# Editing an antibody against MntR

The starting design was an antibody Fv modelled against MntR, a bacterial transcriptional regulator. All structures and binding effects described here were computed, not observed.

Target sequence: MNLSKSFEDYLETIYLIKKLNGVVRVKNVAKDLDVSMPSVTGAVKKLAGIDLVIYEKYGLIKLTKKGEKLAKEVYKKHEALFVFLTKFLGVTKEVALKEACAIEHDISDSTLKKLKKFIARR

Starting design: VH: QVQLVQSGAEVKKPGESLKISCKGSGYTFTSYAIGWVRQKPGKGLEWVGIIYPKDSKARYSPSFQGLVTFSADKSSSTAYLQWSSLQASDTAIYYCARIGSDTATRWLDVWGQGTTVTVSS VL: QSVLTQPPSASGTPGQRVTISCSGGSSDNPYLLVNWYQQLPATAPKLLIYNNNKRPSGVSDRFSGSKSGTSASLAISGLQSVDEADYFCAAEFHKLQAFLFGGGTKLTVL

The predicted pose of the binder on its target:
Amino acid sequence: MNLSKSFEDYLETIYLIKKLNGVVRVKNVAKDLDVSMPSVTGAVKKLAGIDLVIYEKYGLIKLTKKGEKLAKEVYKKHEALFVFLTKFLGVTKEVALKEACAIEHDISDSTLKKLKKFIARR
Amino acid sequence: QVQLVQSGAEVKKPGESLKISCKGSGYTFTSYAIGWVRQKPGKGLEWVGIIYPKDSKARYSPSFQGLVTFSADKSSSTAYLQWSSLQASDTAIYYCARIGSDTATRWLDVWGQGTTVTVSS
Amino acid sequence: QSVLTQPPSASGTPGQRVTISCSGGSSDNPYLLVNWYQQLPATAPKLLIYNNNKRPSGVSDRFSGSKSGTSASLAISGLQSVDEADYFCAAEFHKLQAFLFGGGTKLTVL
């Protein structure tokens, strides 16, 4: 499934907040992404329309099994890139966070696999 | 000797405000972030959030967003945790901790002794 | 509840080796580094192990950490009564700039 960069960011953020807190609300996502609550609601409704999330009363957001799988895939790309940039290239955590967030949407699975093999040899 | 010394225990009523402190010594205060950790009676450790004293930027755990405010005073090497309106569920010990790091990872290397906050009618 | 899963309790007798597990946090991130904190009764937590297996100065070499795949472990060799404490694993989710704690393991020395 091909998602826009914006929808991948929403999905990944929902996943990470769920891992940290167990409960995900529109206000939590809005704060983390620095966007308005109406923007989050709009994105969440579209993601619900393609069976990636469930939008419930009181601003509650849940992941479907499909949504969680896709969010986890984006998160794995982020983490591999972050480790490469910080541990192997010596990029500062602030810069690495920003650049990993940008690159994770554009890196192919085949390139990521080669990157993971490079990291594993170390 | 690197130390974090926290303000004393507080007994409050619901709805009251509170500001507790965490003073760092023995290191360059602005070079390390400060984390806040809550521990309710008989429970485990909960992440409250992080403040960067250099620029006072803060990130809050989702369950604390809008409930607490962090601040820091570089001139006194002191970080603060603040509530505008306490609830009984805020009863806990609150720890500050200095965040150590290397190139890739971070950990809580020095902890304050904790500030016990009791909120009851 | 906690993404990092620890047994709620562990026990041993003086001189034994005890292992406390921490799992679930690295199923989607094999690079996640685990830290361990010791909380003696009525005291603040203390850093025991960082980056899976590193000891800060002042921590006894009776404490060791390891990580294999998705599971991390804290081992305490030569168990002593003073090791009776709560032990927490933790990891940072750097994208959220947040620490995640395990539920803690209460270690009893019999």

Numbering runs sequentially along each chain. Antibody residues are labelled heavy or light; all others belong to MntR.

The Fv sat on a largely helical surface. In CDR-L3, light Phe93 rested against Lys19, and light His94 hydrogen-bonded to His78 and Glu79. Light Lys95 lay along Leu16, His78, Leu97 and Cys101, forming salt bridges with Glu12 and Glu104. Light Leu96, Ala98 and Leu100 gathered around Leu20. In CDR-L1, light Asn29 hydrogen-bonded to Glu79, while light Tyr31 covered Glu79, Ala80, Val83 and Ile119.

Heavy Arg59 paired with Asp32, heavy Pro62 met Ile17, Leu20, Asn21 and Asn28, and CDR-H3 reached Lys93. Each round edited the working design, the best so far, and was compared with it.

## Round 1: heavy R59N and light Y31K

Heavy R59N with light Y31K came out behind in the prediction. Neutral heavy Asn59 lost the salt bridge to Asp32, and light Lys31 kept no steady hold on the largely nonpolar patch the tyrosine had covered. Light Asn29 and His94 also lost their hydrogen bonds to Glu79. Either edit could have been responsible, and both were dropped.

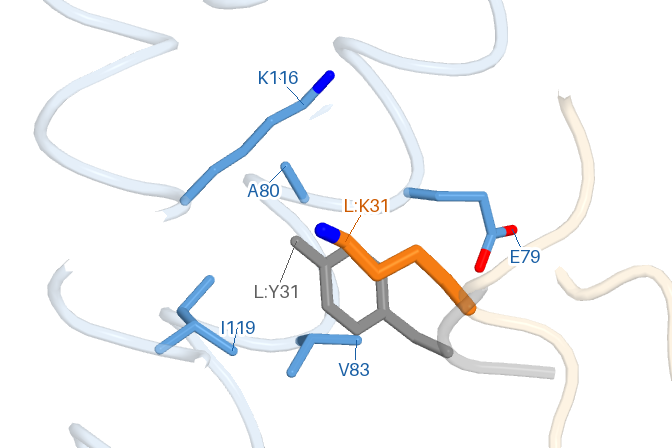
Light Y31K near Glu79, Ala80, Val83 and Ile119, with the old side chain gray, the new one orange and target residues blue. The close-ups each come from a single predicted structure, whose polar contacts are dashed; the text goes by what most predictions agree on, which may be fewer bonds.

## Round 2: light N29D and F93N

Combining light N29D and F93N was predicted to impair binding. Light Asp29 put a negative charge beside Glu79, where the amide had made a hydrogen bond, so repulsion was a plausible cause. Light Asn93 traded the ring's contact with Lys19 for a hydrogen bond to Tyr75. Neither edit was kept.

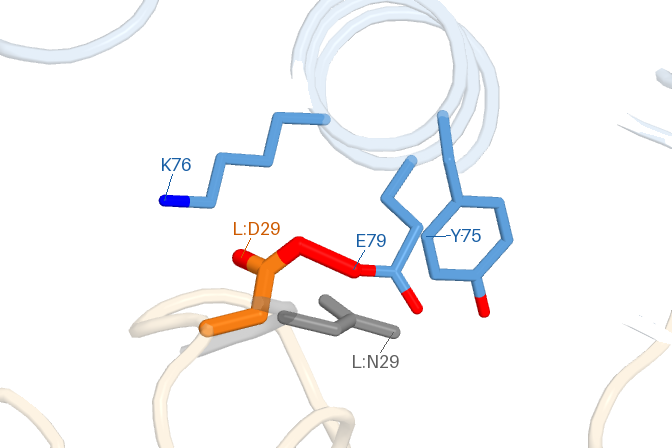
Light N29D beside Tyr75, Lys76 and Glu79.

## Round 3: light L96P

Light L96P made the antibody far less likely to bind, by the model. The leucine had nestled against Leu16 and Leu20; with proline, the complex could not be placed reliably. Proline has less nonpolar reach and restricts the backbone, either of which might have disrupted CDR-L3. The leucine stayed.

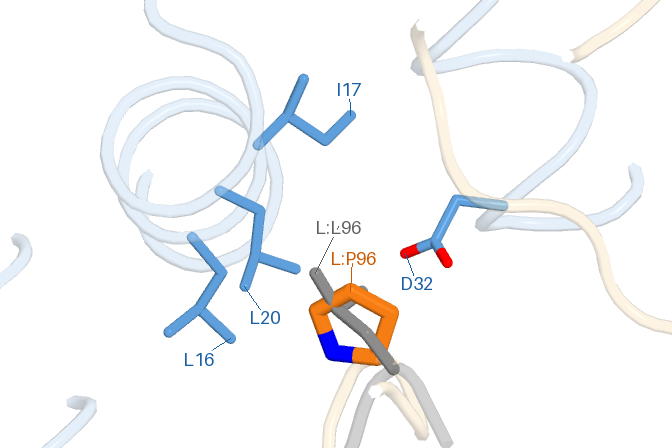
Light L96P with Leu16, Ile17, Leu20 and Asp32.

## Round 4: light S27T

Light S27T left predicted binding about the same. The serine had no steady partner, and the threonine only grazed Tyr15, Lys72, Tyr75 and Lys76. Light Asp28 gained a salt bridge to Lys72 while light Asn29 lost its hydrogen bond to Glu79, perhaps an even trade. The edit was not adopted.

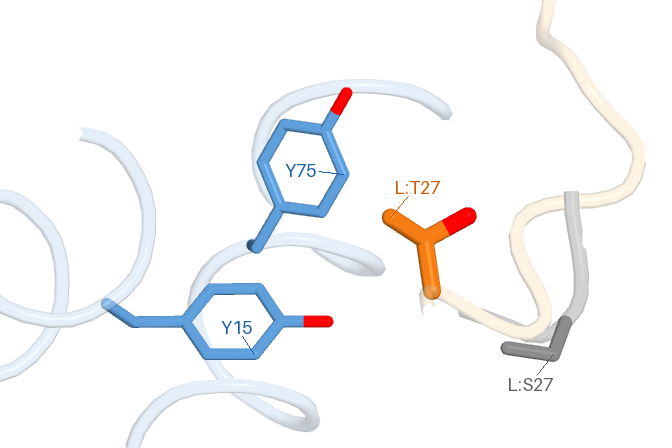
Light S27T near Tyr15 and Tyr75, with the old binder laid onto the new pose.

## Round 5: light F93G

With light F93G, the design fell far behind in the prediction and was discarded. The ring that had leaned on Lys19 was gone, and no dependable binding arrangement emerged. Glycine removes the side chain and frees the backbone, so a loosened loop may have mattered as much as the missing contact.

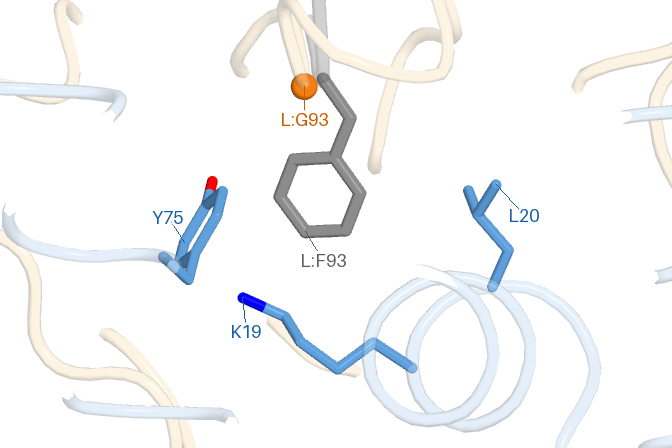
Light F93G with Lys19, Leu20 and Tyr75.

## Round 6: light H94T

Light H94T was predicted to weaken binding and was rejected. The histidine had hydrogen-bonded to His78 and Glu79 while touching Phe82; the shorter threonine retained only Phe82. Light Asn29 also lost its bond to Glu79, and light Lys95 left Leu97 while gaining a salt bridge to Asp9. The polar ring's reach therefore seemed valuable.

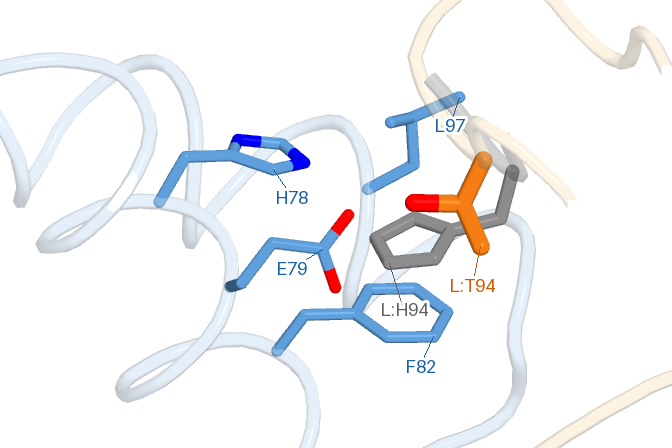
Light H94T among His78, Glu79, Phe82 and Leu97.

## Round 7: light S27K and D28A

The pair light S27K and D28A came out behind in the prediction. Light Lys27, like the serine, found no steady partner, and light Ala28 merely brushed Lys72 and Lys76, as the aspartate had. These contacts did not explain the result, though making the loop more positive beside target lysines may have hurt. Both edits were dropped.

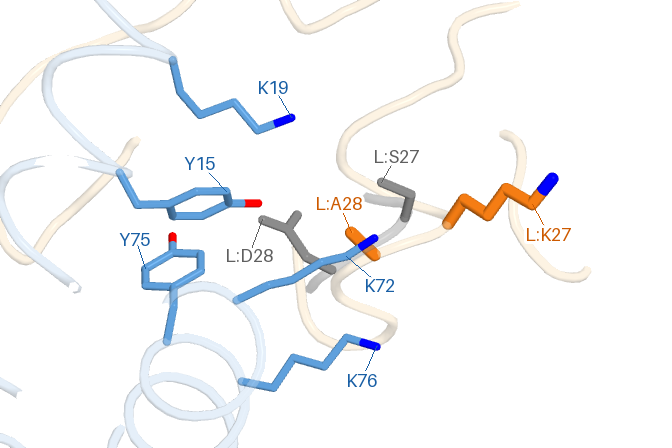
Light D28A and S27K near Tyr15, Lys19, Lys72, Tyr75 and Lys76.

## Round 8: heavy A104S and light F93D

Heavy A104S with light F93D made little difference to predicted binding. Heavy Ser104 skimmed Phe82, Thr86, Lys87 and Lys93, just as the alanine had. Light Asp93 lay against Tyr75 instead of Lys19. An aromatic ring was apparently dispensable there in this combination, although the two edits might have offset each other. The working design stayed unchanged.

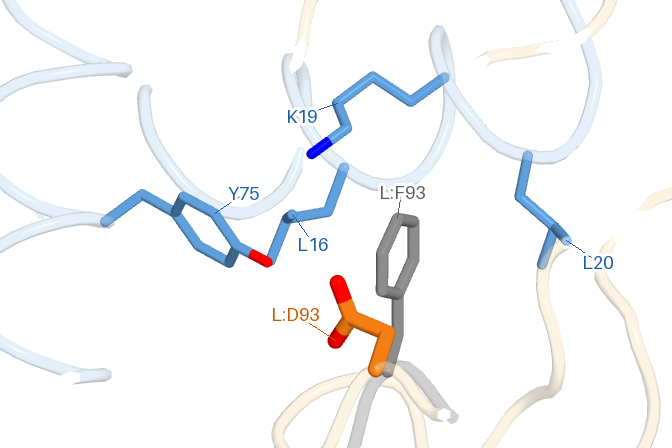
Light F93D with Leu16, Lys19, Leu20 and Tyr75.

## Round 9: light F93H

By the model, light F93H was less likely to bind. The histidine touched Leu16 instead of Lys19, while heavy Thr103 and Arg106 lost their contacts with Lys93. Keeping a ring was evidently not enough, and the contacts gave no simple rule covering all the substitutions here. The phenylalanine remained.

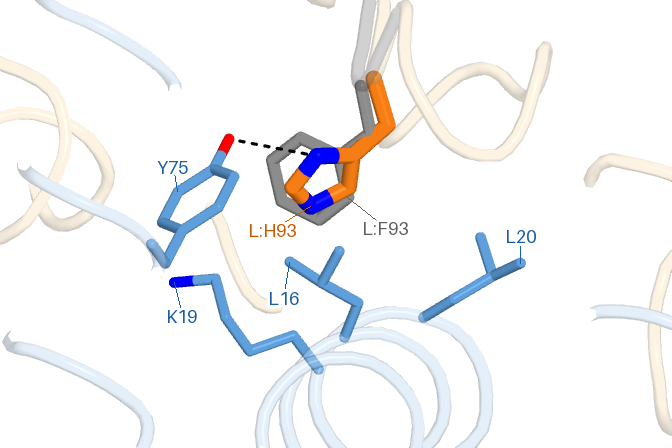
Light F93H with Leu16, Lys19, Leu20 and Tyr75.

## Round 10: light Y31R and F99V

Together, light Y31R and F99V impaired predicted binding and were not kept. Light Arg31 held Val83 and Ile119 but gave up Glu79 and Ala80, and light Val99 lost the phenylalanine's faint touch on Leu20. Near Lys93, light Glu92 gained a salt bridge, but heavy Arg106 brought a like charge close. As with lysine, a flexible cation seemed a poor substitute for light Tyr31, though neither was tested alone.

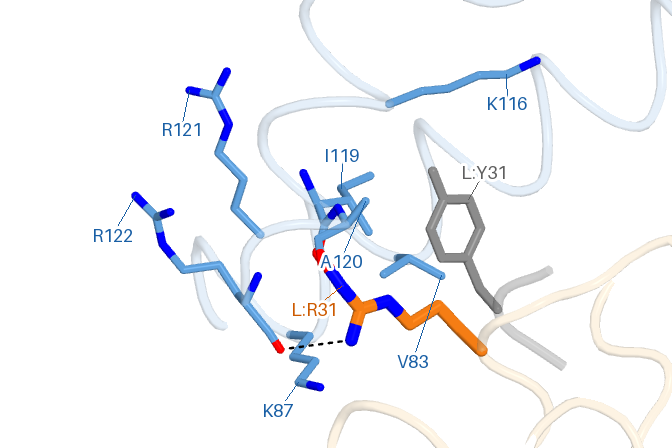
Light Y31R near Val83, Lys87, Lys116 and Ile119.

## Round 11: light P30E and L100P

Light P30E with L100P came out ahead in the prediction and became the working design. Light residue 30 had no steady contact before or after, and light Pro100 met Leu20 as the leucine had. The changes lay elsewhere: light Asn29 switched its hydrogen bond from Glu79 to Lys19, light Leu96 added Ile17, and the heavy chain lost some contact with Asn28 and Lys93. Moving a proline from one loop to another may have reseated both, but neither edit could be credited alone.

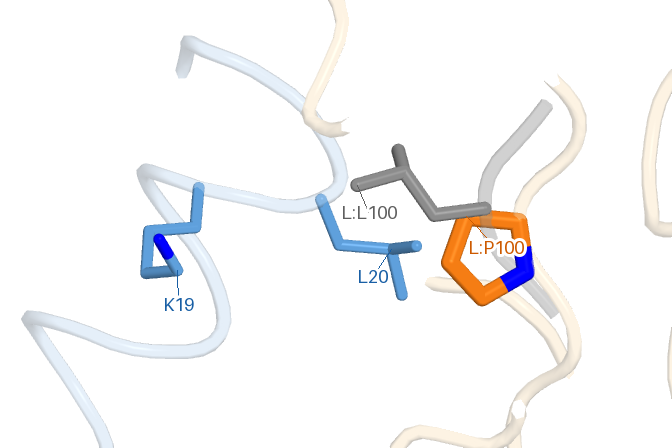
Light L100P beside Lys19 and Leu20.

## Round 12: light Y31F

Predicted binding was essentially unchanged by light Y31F. The phenylalanine kept Glu79 and Ala80, exchanging Val83 for Lys116 and Ile119. Read alongside the lysine and arginine variants, this suggested that the flat ring mattered more than its hydroxyl. The tyrosine was retained.

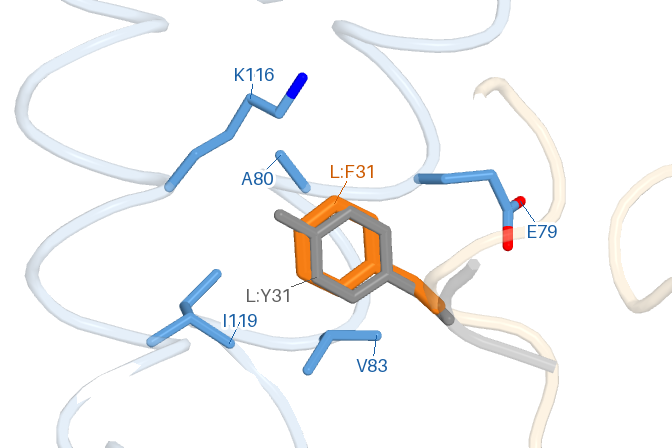
Light Y31F with Glu79, Ala80, Val83, Lys116 and Ile119.

## Round 13: heavy D102K and light L96Y

Heavy D102K with light L96Y was less likely to bind, by the model. Heavy Lys102 lost the aspartate's backbone hydrogen bond with Lys93 and reversed the charge near that lysine, which heavy Arg106 also approached. The bulkier light Tyr96 kept Ile17 and Leu20 but left Leu16 for Asp32. Charge or fit could have been at fault, and both edits were dropped.

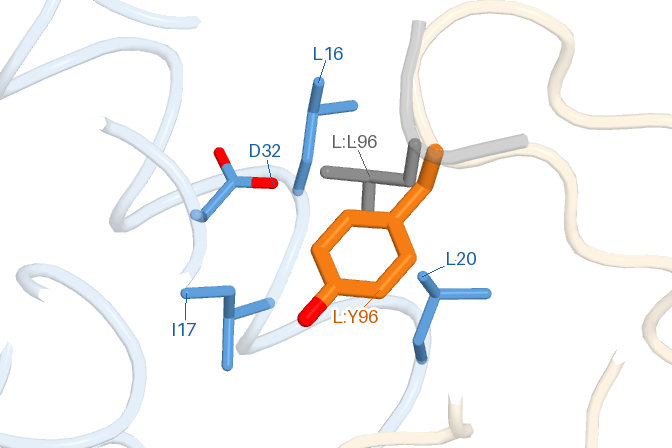
Light L96Y with Leu16, Ile17, Leu20 and Asp32.

## Round 14: light P100K

Light P100K was predicted to improve binding and was carried forward. The lysine preserved the proline's contact with Leu20 and added a hydrogen bond to that residue's backbone. Light Phe93 moved onto Leu20 as heavy Pro62 and light Ala98 withdrew. Lysine probably suited the spot because it combines a nonpolar stem with a hydrogen-bond donor, which neither the leucine nor the proline side chain offered.

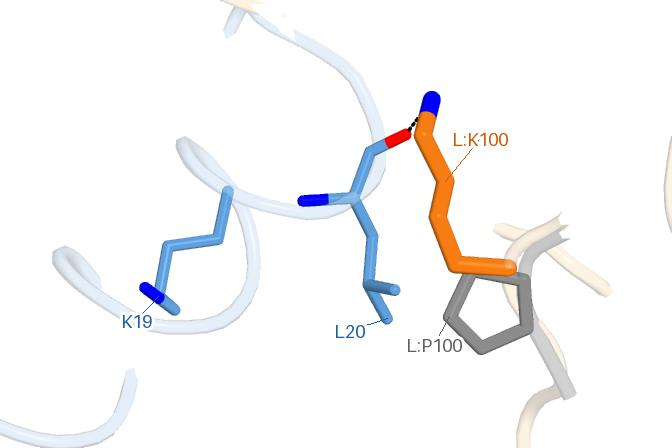
Light P100K beside Lys19 and Leu20.

## Round 15: heavy A104S and light K95R

Heavy A104S with light K95R came out ahead in the prediction, and both were kept. Heavy Ala104 had rested against Lys87; the serine's hydroxyl instead hydrogen-bonded to Thr86. Light Arg95 retained Leu16, His78 and Cys101, lost Leu97, and exchanged the salt bridges to Glu12 and Glu104 for one to Asp32. The new polar pairings may have helped, but their shares were unresolved, and the same serine had made no such bond in round 8.

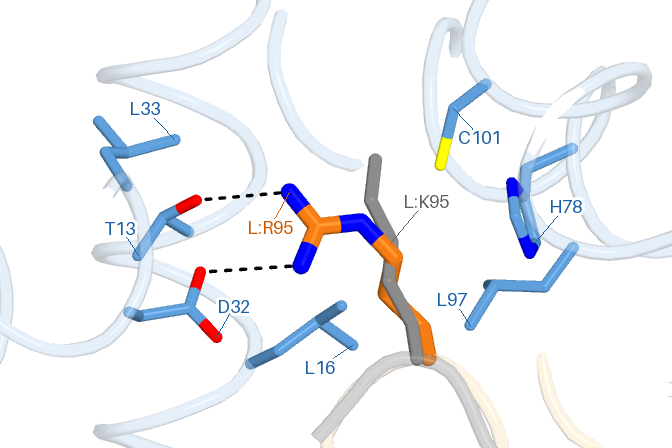
Light K95R among Leu16, Asp32, His78, Leu97 and Cys101.

## What the predictions favored

The best design carried heavy A104S and light P30E, K95R and L100K, the last by way of proline. It came out far ahead of the start in the prediction, with a confidently modelled interface.

Final design: VH: QVQLVQSGAEVKKPGESLKISCKGSGYTFTSYAIGWVRQKPGKGLEWVGIIYPKDSKARYSPSFQGLVTFSADKSSSTAYLQWSSLQASDTAIYYCARIGSDTSTRWLDVWGQGTTVTVSS VL: QSVLTQPPSASGTPGQRVTISCSGGSSDNEYLLVNWYQQLPATAPKLLIYNNNKRPSGVSDRFSGSKSGTSASLAISGLQSVDEADYFCAAEFHRLQAFKFGGGTKLTVL

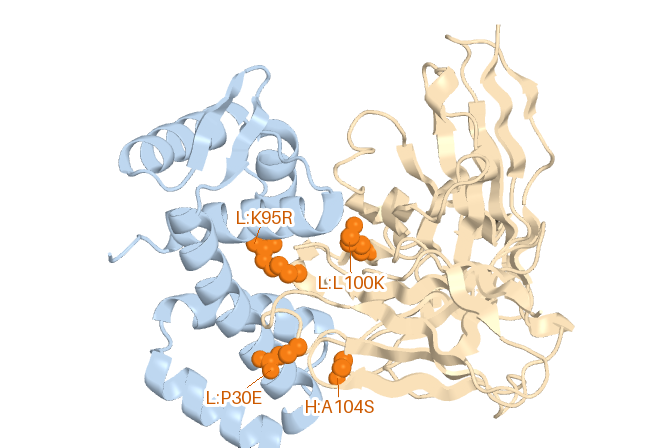
The whole final complex, with the target pale blue, the binder pale orange and side chains differing from the start as orange spheres.

In that model, light Glu30 formed a salt bridge with Lys116, unseen when the edit was introduced, and light Asp28 paired with Lys19.

The predictions favored a binder anchored through CDR-L3. That meant leucine at light 96 against Leu16, Ile17 and Leu20, histidine at light 94 for His78 and Glu79, and a long cation at light 95 reaching an acidic partner. Lysine at light 100 served both the side chain and backbone of Leu20, and no substitute bettered phenylalanine at light 93. Around this core, they favored an aromatic ring at light 31, a neutral amide at light 29, and acids at light 28 and 30 facing target lysines. On less direct evidence, they also favored heavy Arg59 for Asp32, heavy Asp102 near Lys93 and heavy Ser104 for Thr86.

The clearest things to avoid were proline at light 96 and glycine at light 93, followed by threonine at light 94 and histidine at light 93. Paired edits also argued, less firmly, against an acid beside Glu79, cations at light 31 or heavy 102, a more positive stretch at light 27 and 28, and extra bulk at light 96.